The target was the acetyl-coenzyme A carboxylase carboxyl transferase subunit beta from Alphaproteobacteria.

Target sequence: MFLLYRRGRAERVSQTKTHKLPSSLKALFDGGVFTEVAVPEPLADPLQFRDQKKYPERMKAAQKATGERDAMLVAAGEIGRTPIVAAAQDFSFMGGSMGMYVGNAIIAAAEEAVKLKRPLILFSAAGGARMQEGILSLMQMPRSTVAIQMLKEAGLPYIVVLTHPTTGGVTASYAMLGDVQIAEPGALICFAGPRVIEQTIREKLPEGFQRAEYLLDHGMLDRVTARTKLREELITITRMLLRQSPAVRGDLPAPEPTAAAPAAAAKAT

Starting minibinder: SEEKLEEFIKENSIFLKAKKKLIDQAMKFAEESGYGIFTEEQLEKLDPLIEEWKKSEKRAQEAYQKLIS

Predicted structure:
Amino acid sequence: MFLLYRRGRAERVSQTKTHKLPSSLKALFDGGVFTEVAVPEPLADPLQFRDQKKYPERMKAAQKATGERDAMLVAAGEIGRTPIVAAAQDFSFMGGSMGMYVGNAIIAAAEEAVKLKRPLILFSAAGGARMQEGILSLMQMPRSTVAIQMLKEAGLPYIVVLTHPTTGGVTASYAMLGDVQIAEPGALICFAGPRVIEQTIREKLPEGFQRAEYLLDHGMLDRVTARTKLREELITITRMLLRQSPAVRGDLPAPEPTAAAPAAAAKAT
Amino acid sequence: SEEKLEEFIKENSIFLKAKKKLIDQAMKFAEESGYGIFTEEQLEKLDPLIEEWKKSEKRAQEAYQKLIS
Repeated sequence: MFLLYRRGRAERVSQTKTHKLPSSLKALFDGGVFTEVAVPEPLADPLQFRDQKKYPERMKAAQKATGERDAMLVAAGEIGRTPIVAAAQDFSFMGGSMGMYVGNAIIAAAEEAVKLKRPLILFSAAGGARMQEGILSLMQMPRSTVAIQMLKEAGLPYIVVLTHPTTGGVTASYAMLGDVQIAEPGALICFAGPRVIEQTIREKLPEGFQRAEYLLDHGMLDRVTARTKLREELITITRMLLRQSPAVRGDLPAPEPTAAAPAAAAKAT
Repeated sequence: SEEKLEEFIKENSIFLKAKKKLIDQAMKFAEESGYGIFTEEQLEKLDPLIEEWKKSEKRAQEAYQKLIS
């Protein structure tokens, strides 16, 4: 009932548009209910980077514009009554760029998933490394890879949902390490963009090169799924990978609008 | 070598086909019984597909290691 009402509008919105963090998590979790997982704070402005603005000024502006601490939120909750940990990037936060906070968030997500014995579902969206953190942002690639290896060693599923866009070091690390790789329709997914490649090889690339549909056809993705169907597919895939018997209860829980504050207040123990 | 590359391509193709077969079957069952709801009979049919996927993944990884060694 609720899902049929959203199908057409959400499908059109999800074509090439970036994903908003709070709406995405509410749409994912049963009843819109989740608990935020604490992410350790990194060292602030370790390189004292400046281009047109100082890094703390850029950080404050991004936080004000988005209402977020940084580009990744980690949450624990249920989908189809299946407990999971989710980590979601927000492209509107400095291009979703991967810095030390994002690296800490991925580690926190993996550690929480291992601790709770839950699958991790990661939603990627990034323009690349956070340039303001220089070499420290690149070190997040091996850090995040080790974190995902912890899940693999614990025998826990890791599912990646690649959203538009996913580029650079993010693609070269945690975003392509999923047991199941799902992309939104039309998403750009690449290490180097098509303009850079064409300049390097001095030839035109095929139409749709590095888009989700092209990558699906070439075996780099498992599915391309509109946002209106994404929750249903994630429930199906997670329950399959966890070998869960069906609950004899009729309908599965739908996502419902609830305030994020109750999820934070519900954090226990 | 050319032989190691051919072996990797073969094993990787088997792996990708096994994963696709598993996921396609799970989605088909979800259409029949409702998403995320598998009957016991459906789960019994998915178990060998999951095993085939994991075995073929391991063989593809082993072939890749031989190729790059």

Every structure and outcome described here came from a model's prediction, not from an experiment.

The first variant, Y35P, was predicted to be a far stronger binder than the starting design. The binder's loop residue Tyr35 had rested against target Glu232, Ile235 and Leu252, whereas proline touched Glu232 and Pro257. The binder shifted, bringing its Ala26 onto target Met240 and moving its Ile37 from Leu252 to Pro255 and Pro257, while its Gly36 lost a backbone hydrogen bond to target Arg239. Proline restricts the backbone, so it may have favored a loop shape that seated better. This became the baseline.

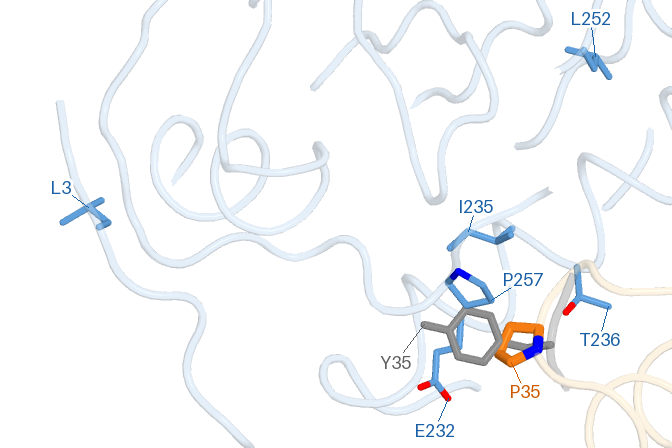
Y35P, with the old side chain in gray, the new one in orange, and target residues including Glu232, Ile235, Leu252 and Pro257 in blue. Each close-up shows one of several predicted models, with close polar atoms joined by dashes; the discussion ignores those that don't recur across predictions.

Predicted binding improved with I37N. Asparagine kept the contact with target Pro255 but gave up Pro257, and the binder's Pro35 traded Pro257 for target Ile235. No new hydrogen bond appeared, so the contacts did not clearly explain the gain, though a polar side chain may have suited this loop better. The replacement was carried forward.

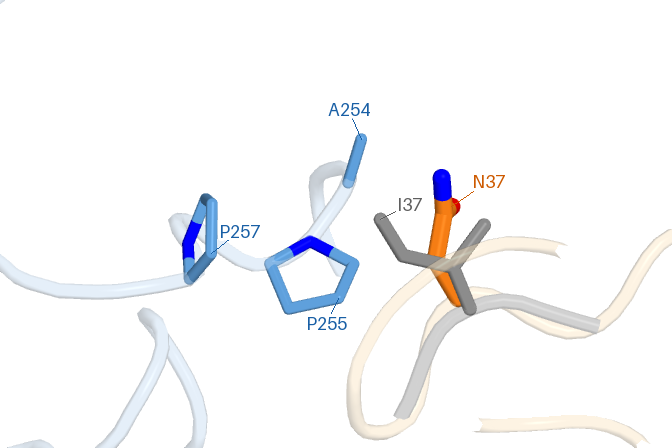
I37N beside target Ala254, Pro255 and Pro257.

Computed affinity after L43V turned out about the same. Leucine and valine both leaned on target Arg243 from the binder's second helix, suggesting that the shorter hydrophobic side chain was enough for this contact. The baseline kept leucine.

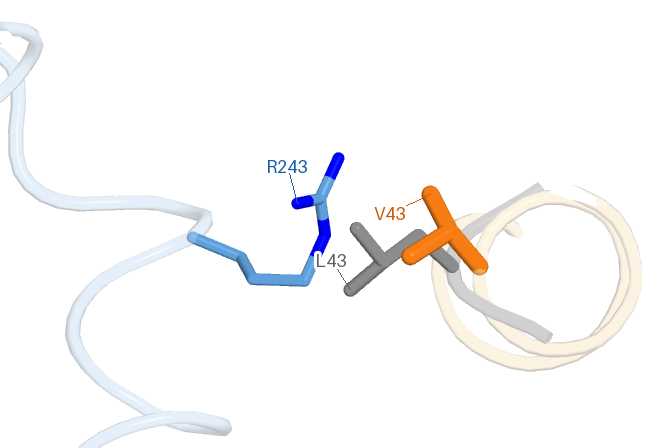
L43V beside target Arg243.

W53F yielded a binder expected to grip the target about as firmly as the baseline. The binder's Trp53 had reached both Asp179 and Leu241 of the target, while phenylalanine reached only Leu241. The binder's Glu57 also came near the like-charged Asp179. Neither change had an evident cost, perhaps because an aromatic ring against Leu241 supplied most of what this position offered. Tryptophan stayed.

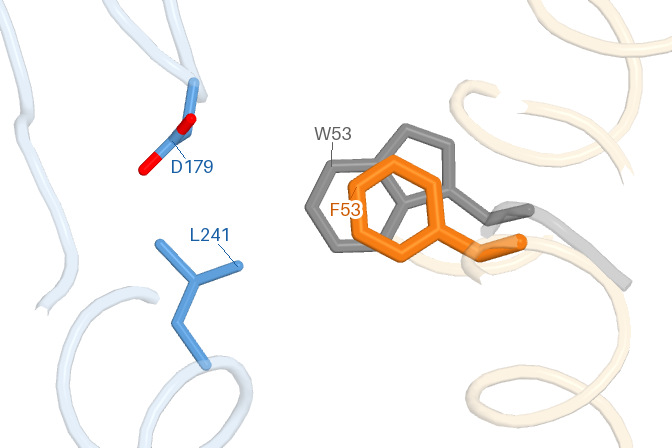
W53F with target Asp179 and Leu241.

K19R left the modelled hold on the target looser than the baseline's. In the binder's first helix, Lys19 had lain against target Asp222, formed a salt bridge with it and donated a hydrogen bond to the backbone of target Asp179. Arginine kept all of this and added a bond to the backbone of target Gly178, although the binder's Ile50 lost contact with target Arg243. The local contacts did not explain the decline. Possibly the broader guanidinium group fitted this acidic site less comfortably. Lysine was retained.

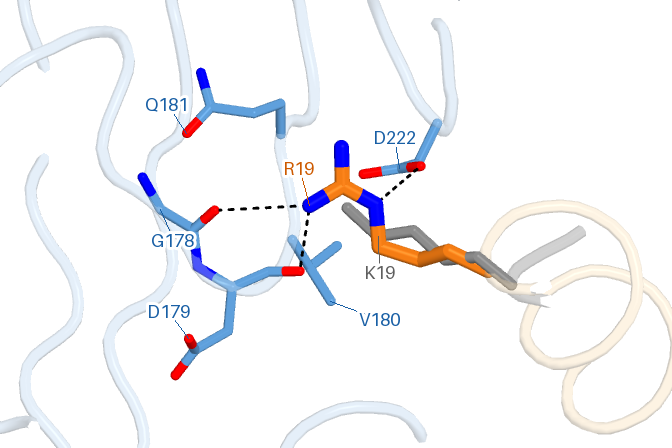
K19R among target Gly178, Asp179, Val180, Gln181 and Asp222.

With G36T, the binder was predicted to underperform the baseline by a wide margin. The backbone of its Gly36 had hydrogen-bonded to target Thr236. Threonine lost that bond and pressed against target Gly80, Arg239 and Pro255. Next along the binder's loop, Asn37 lost target Pro255 and Phe38 lost target Met240, and gains elsewhere, including a salt bridge from binder Glu40 to target Arg243, did not compensate. The loop probably needed glycine's small size or backbone freedom, and the variant was dropped.

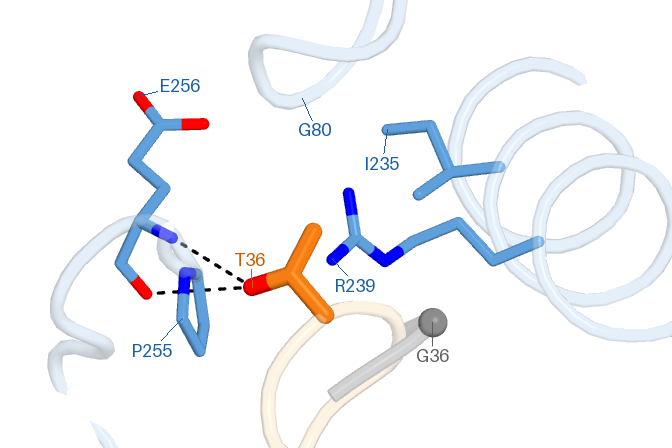
G36T, with the old binder laid onto the new pose, near target Gly80, Arg239 and Pro255.

The E40K variant was predicted to be about as good a binder as the baseline. Neither side chain made a lasting contact with the target from this spot on the second helix, which probably explained why reversing the charge mattered so little. Glutamate stayed.

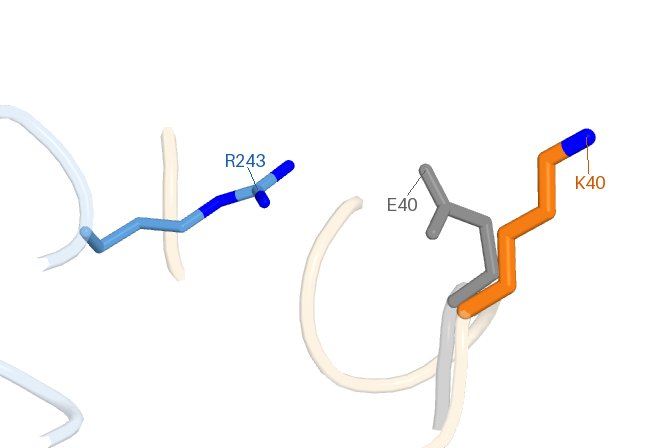
E40K with target Arg243.

K19E, M27K, A30Q and P35Y came together, and predicted binding was severely impaired. The variant could not be placed reliably on the target, so only the old contacts offered clues. Glutamate would have put a negative charge where binder Lys19 had paired with target Asp222. Lysine would have put a positive one where binder Met27 had nestled among target Arg223, Glu233, Thr236 and Ile237. The variant also enlarged the alanine facing target Thr236 and undid the helpful proline. No single replacement could be blamed, and none was kept.

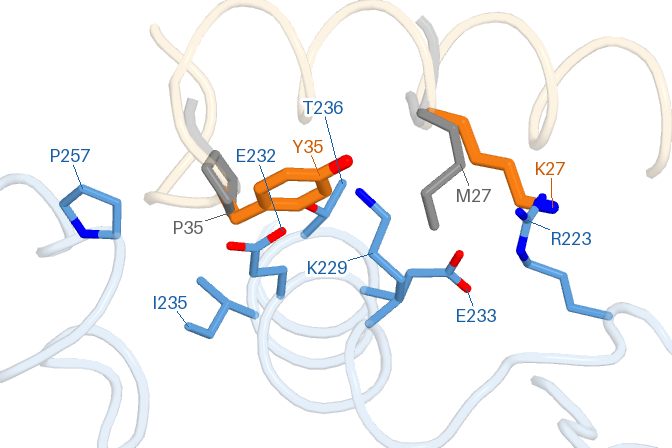
P35Y and M27K, with the variant laid onto the baseline's pose, near target Arg223, Glu232, Glu233, Ile235 and Thr236.

Modelled affinity following K19H came out lower. Histidine still hydrogen-bonded to the backbone of target Asp179 and lay against target Asp222, but the salt bridge to Asp222 gave way to a hydrogen bond. Histidine is shorter than lysine and mostly uncharged at neutral pH. Taken with the arginine variant, this suggested that the site favored both lysine's charge and its slender shape, and the baseline was unchanged.

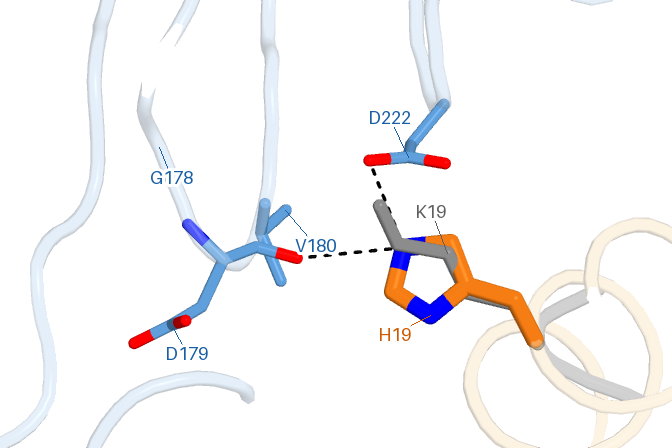
K19H among target Gly178, Asp179, Val180 and Asp222.

Combining L16Y, K19Q, I50S and E51R gave a binder expected to grip far less firmly than the baseline. The binder's Gln19 hydrogen-bonded to target Asp222 but had neither the salt bridge nor the bond to target Asp179. Its Ser50 kept target Gln244 and lost Arg243. Binder Tyr16 lacked leucine's glancing contact with target Gly219, and binder Arg51 only grazed Gln244. Losing lysine was a plausible contributor, given the single replacements at position 19, but its share could not be separated. The set was discarded.

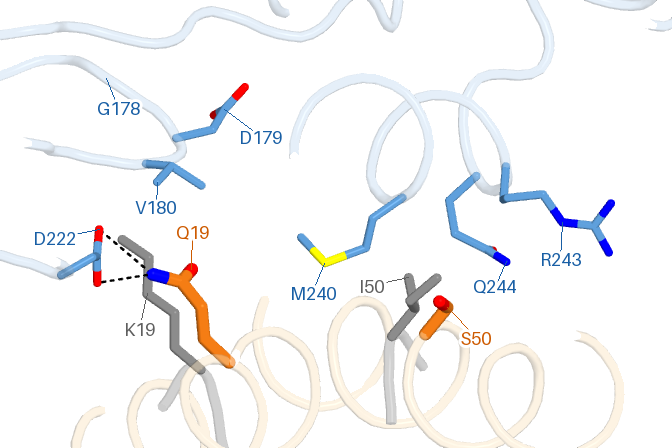
K19Q and I50S with target Asp179, Asp222, Arg243 and Gln244.

A30L left the predicted hold much as it was. The binder's Ala30 had touched only target Thr236, and leucine extended to Glu232 and Glu233 as well. Meanwhile, binder Ala26 came away from target Met240 and binder Ile50 from target Arg243. The local gain may have been offset by those losses, and alanine remained.

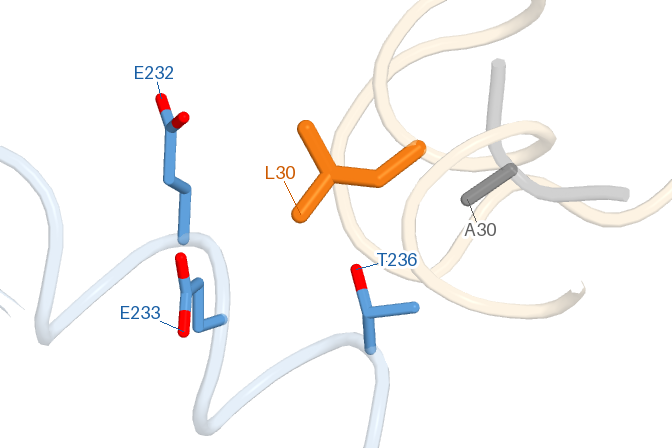
A30L beside target Glu232, Glu233 and Thr236.

With K54R, the binder performed like the baseline in the predictions. Lysine had made no persistent contact, and arginine merely brushed target Leu241. Exchanging one positive side chain for another at the fringe of the interface apparently changed little, and it was not adopted.

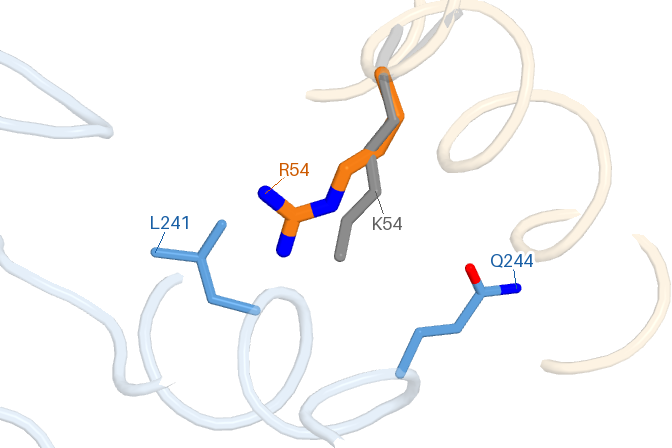
K54R with target Leu241 and Gln244.

The variant carrying K19R, I23M, P35A and D47V was predicted to be a much weaker binder than the baseline. In a shifted pose, binder Arg19 kept the salt bridge to target Asp222 but lost the bond to Asp179. Binder Ile23 had sat against target Val180, Asp222 and Arg223, while methionine met Val180, Ile237 and Met240. Binder Ala35 lost target Ile235, and Val47 could not continue aspartate's salt bridge to target Arg243. New hydrogen bonds from the loop to target Arg239 did not make up the difference. The cause could not be assigned to one replacement, and all were dropped.

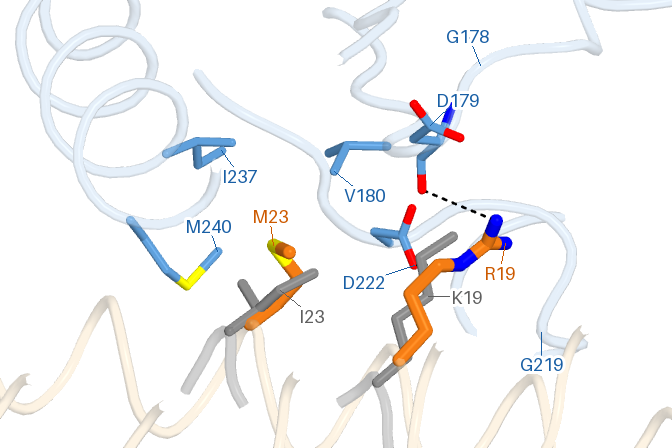
K19R and I23M with target Asp179, Val180, Asp222, Ile237 and Met240.

Predicted binding was essentially unchanged by D24Q. The binder's Asp24 had only skimmed target Arg223, and glutamine found no regular partner. The negative charge seemed to contribute little despite the nearby arginine. The baseline kept aspartate.

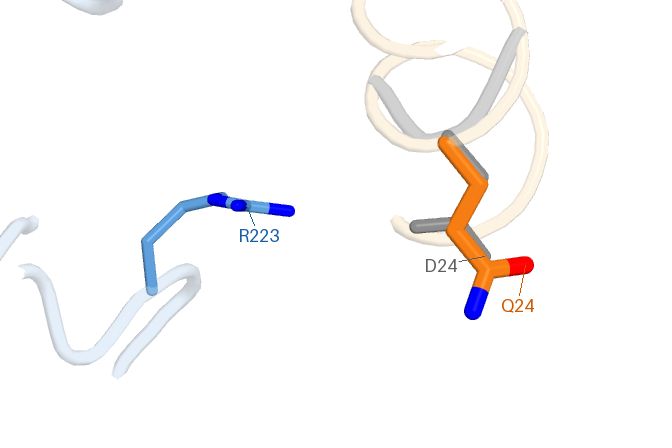
D24Q with target Arg223.

After M27E, P35Y, F38T and L43Y, computed affinity was far lower. The binder's Glu27 kept only target Arg223 from methionine's packing partners and sat near the negative charge of target Glu233. Binder Phe38 had covered target Thr236, Arg239 and Met240, whereas threonine scarcely reached Thr236. The pose shifted, binder Tyr35 lacked the contact with target Ile235, and binder Gly36 lost its hydrogen bond. Although the binder's Tyr43 spread onto Arg239 and Met240, the combination probably stripped too much nonpolar contact from the target helix. It was not carried forward.

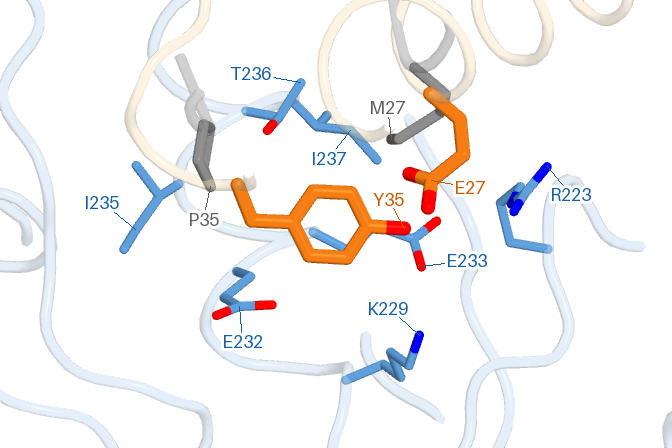
P35Y and M27E with target Arg223, Glu232, Glu233, Ile235, Thr236 and Ile237.

Together, K10R, K20E, D47N and I50Y left the modelled hold tighter than the baseline's. Binder positions 10 and 20 had no stable target contact before or after. Binder Asn47 gave up the salt bridge to target Arg243, while Tyr50 lay against target Leu241 and Arg243, where isoleucine had touched Arg243 and Gln244. As the binder resettled, its Asn37 moved from target Pro255 to Arg249 and gained a backbone hydrogen bond there, its Phe38 gained one to target Ser245, and its Pro35 lost target Ile235. The aromatic ring and the new loop bonds may have helped, but no replacement was tested alone. All four entered the baseline.

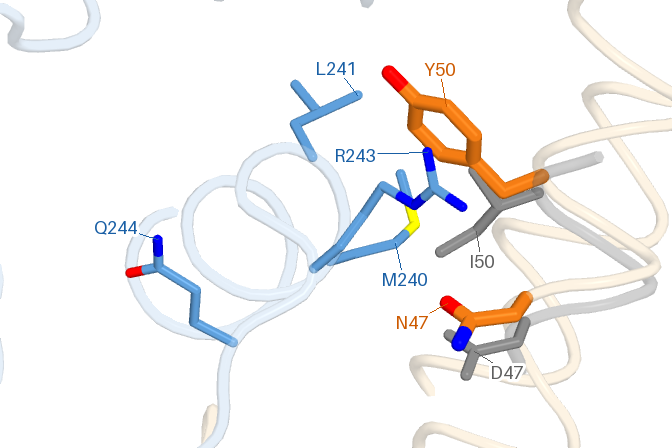
I50Y and D47N with target Met240, Leu241, Arg243 and Gln244.

Against this baseline, the E51F variant was predicted to bind about equally well. The binder's Glu51 now formed a salt bridge with target Arg243, and phenylalanine rested against that arginine instead. Aromatic rings can interact favorably with arginine, so the exchange may have been roughly even. Glutamate stayed.

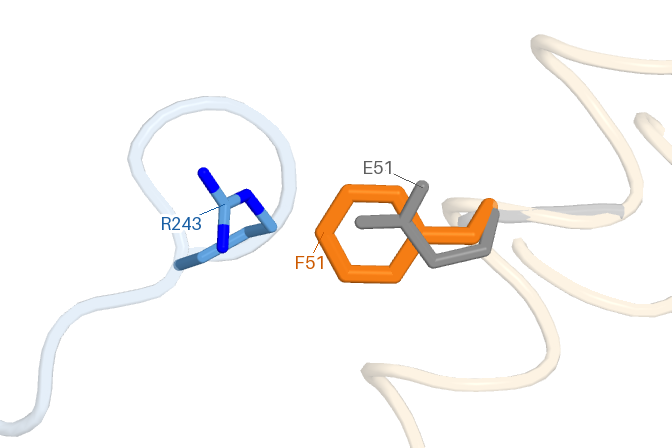
E51F beside target Arg243.

With E51W, modelled binding was also about unchanged. Tryptophan swapped the salt bridge for packing against target Arg243, and the binder's Asn37 gained a hydrogen bond to target Arg249. These contacts apparently did no more than make up for the lost charge pair, and the replacement was not kept.

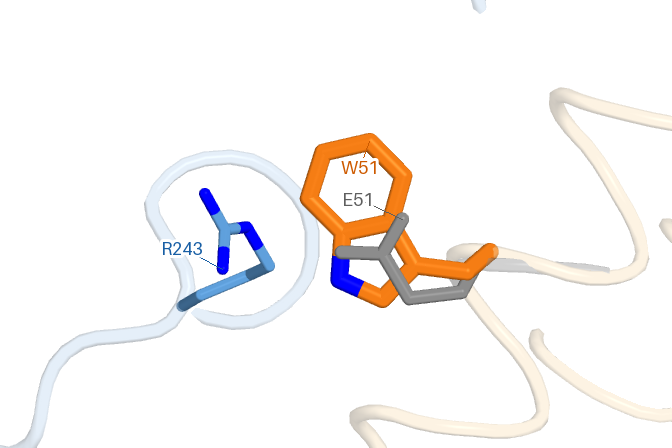
E51W beside target Arg243.

The best design overall carried K10R, K20E, Y35P, I37N, D47N and I50Y. It was predicted to bind far better than the start, with a confidently modelled interface.

Final sequence: SEEKLEEFIRENSIFLKAKEKLIDQAMKFAEESGPGNFTEEQLEKLNPLYEEWKKSEKRAQEAYQKLIS

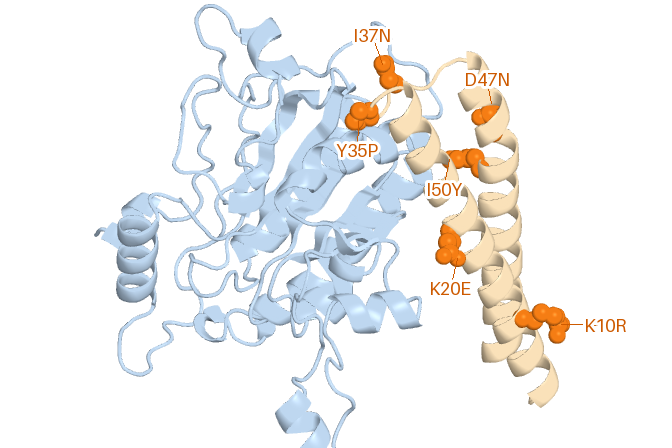
The final complex, with the target in pale blue, the binder in pale orange and the side chains that differ from the start as orange spheres.

On the binder's first helix, the predictions favored lysine at position 19, linking target Asp222 and the backbone of Asp179. Even arginine and histidine fell short there. Beside it, the binder's nonpolar Leu22, Ile23, Ala26, Met27 and Ala30 covered a target surface including Val180, Thr236, Ile237 and Met240. In the loop, the predictions favored proline at 35, glycine at 36 and asparagine at 37, with Phe38 lying across target Thr236, Arg239 and Met240. On the second helix, the best design placed aromatic rings at 50 and 53 against target Leu241, although Tyr50 was only tested as part of a group. Binder positions 24, 30, 40, 43, 51, 53 and 54 tolerated the single replacements tried, without gain.

The predictions argued most directly against replacing the binder's Lys19 or putting a branched side chain in place of its Gly36. Charged residues at 27 and a small polar residue at 38 also looked unfavorable, but that evidence came only from combined replacements.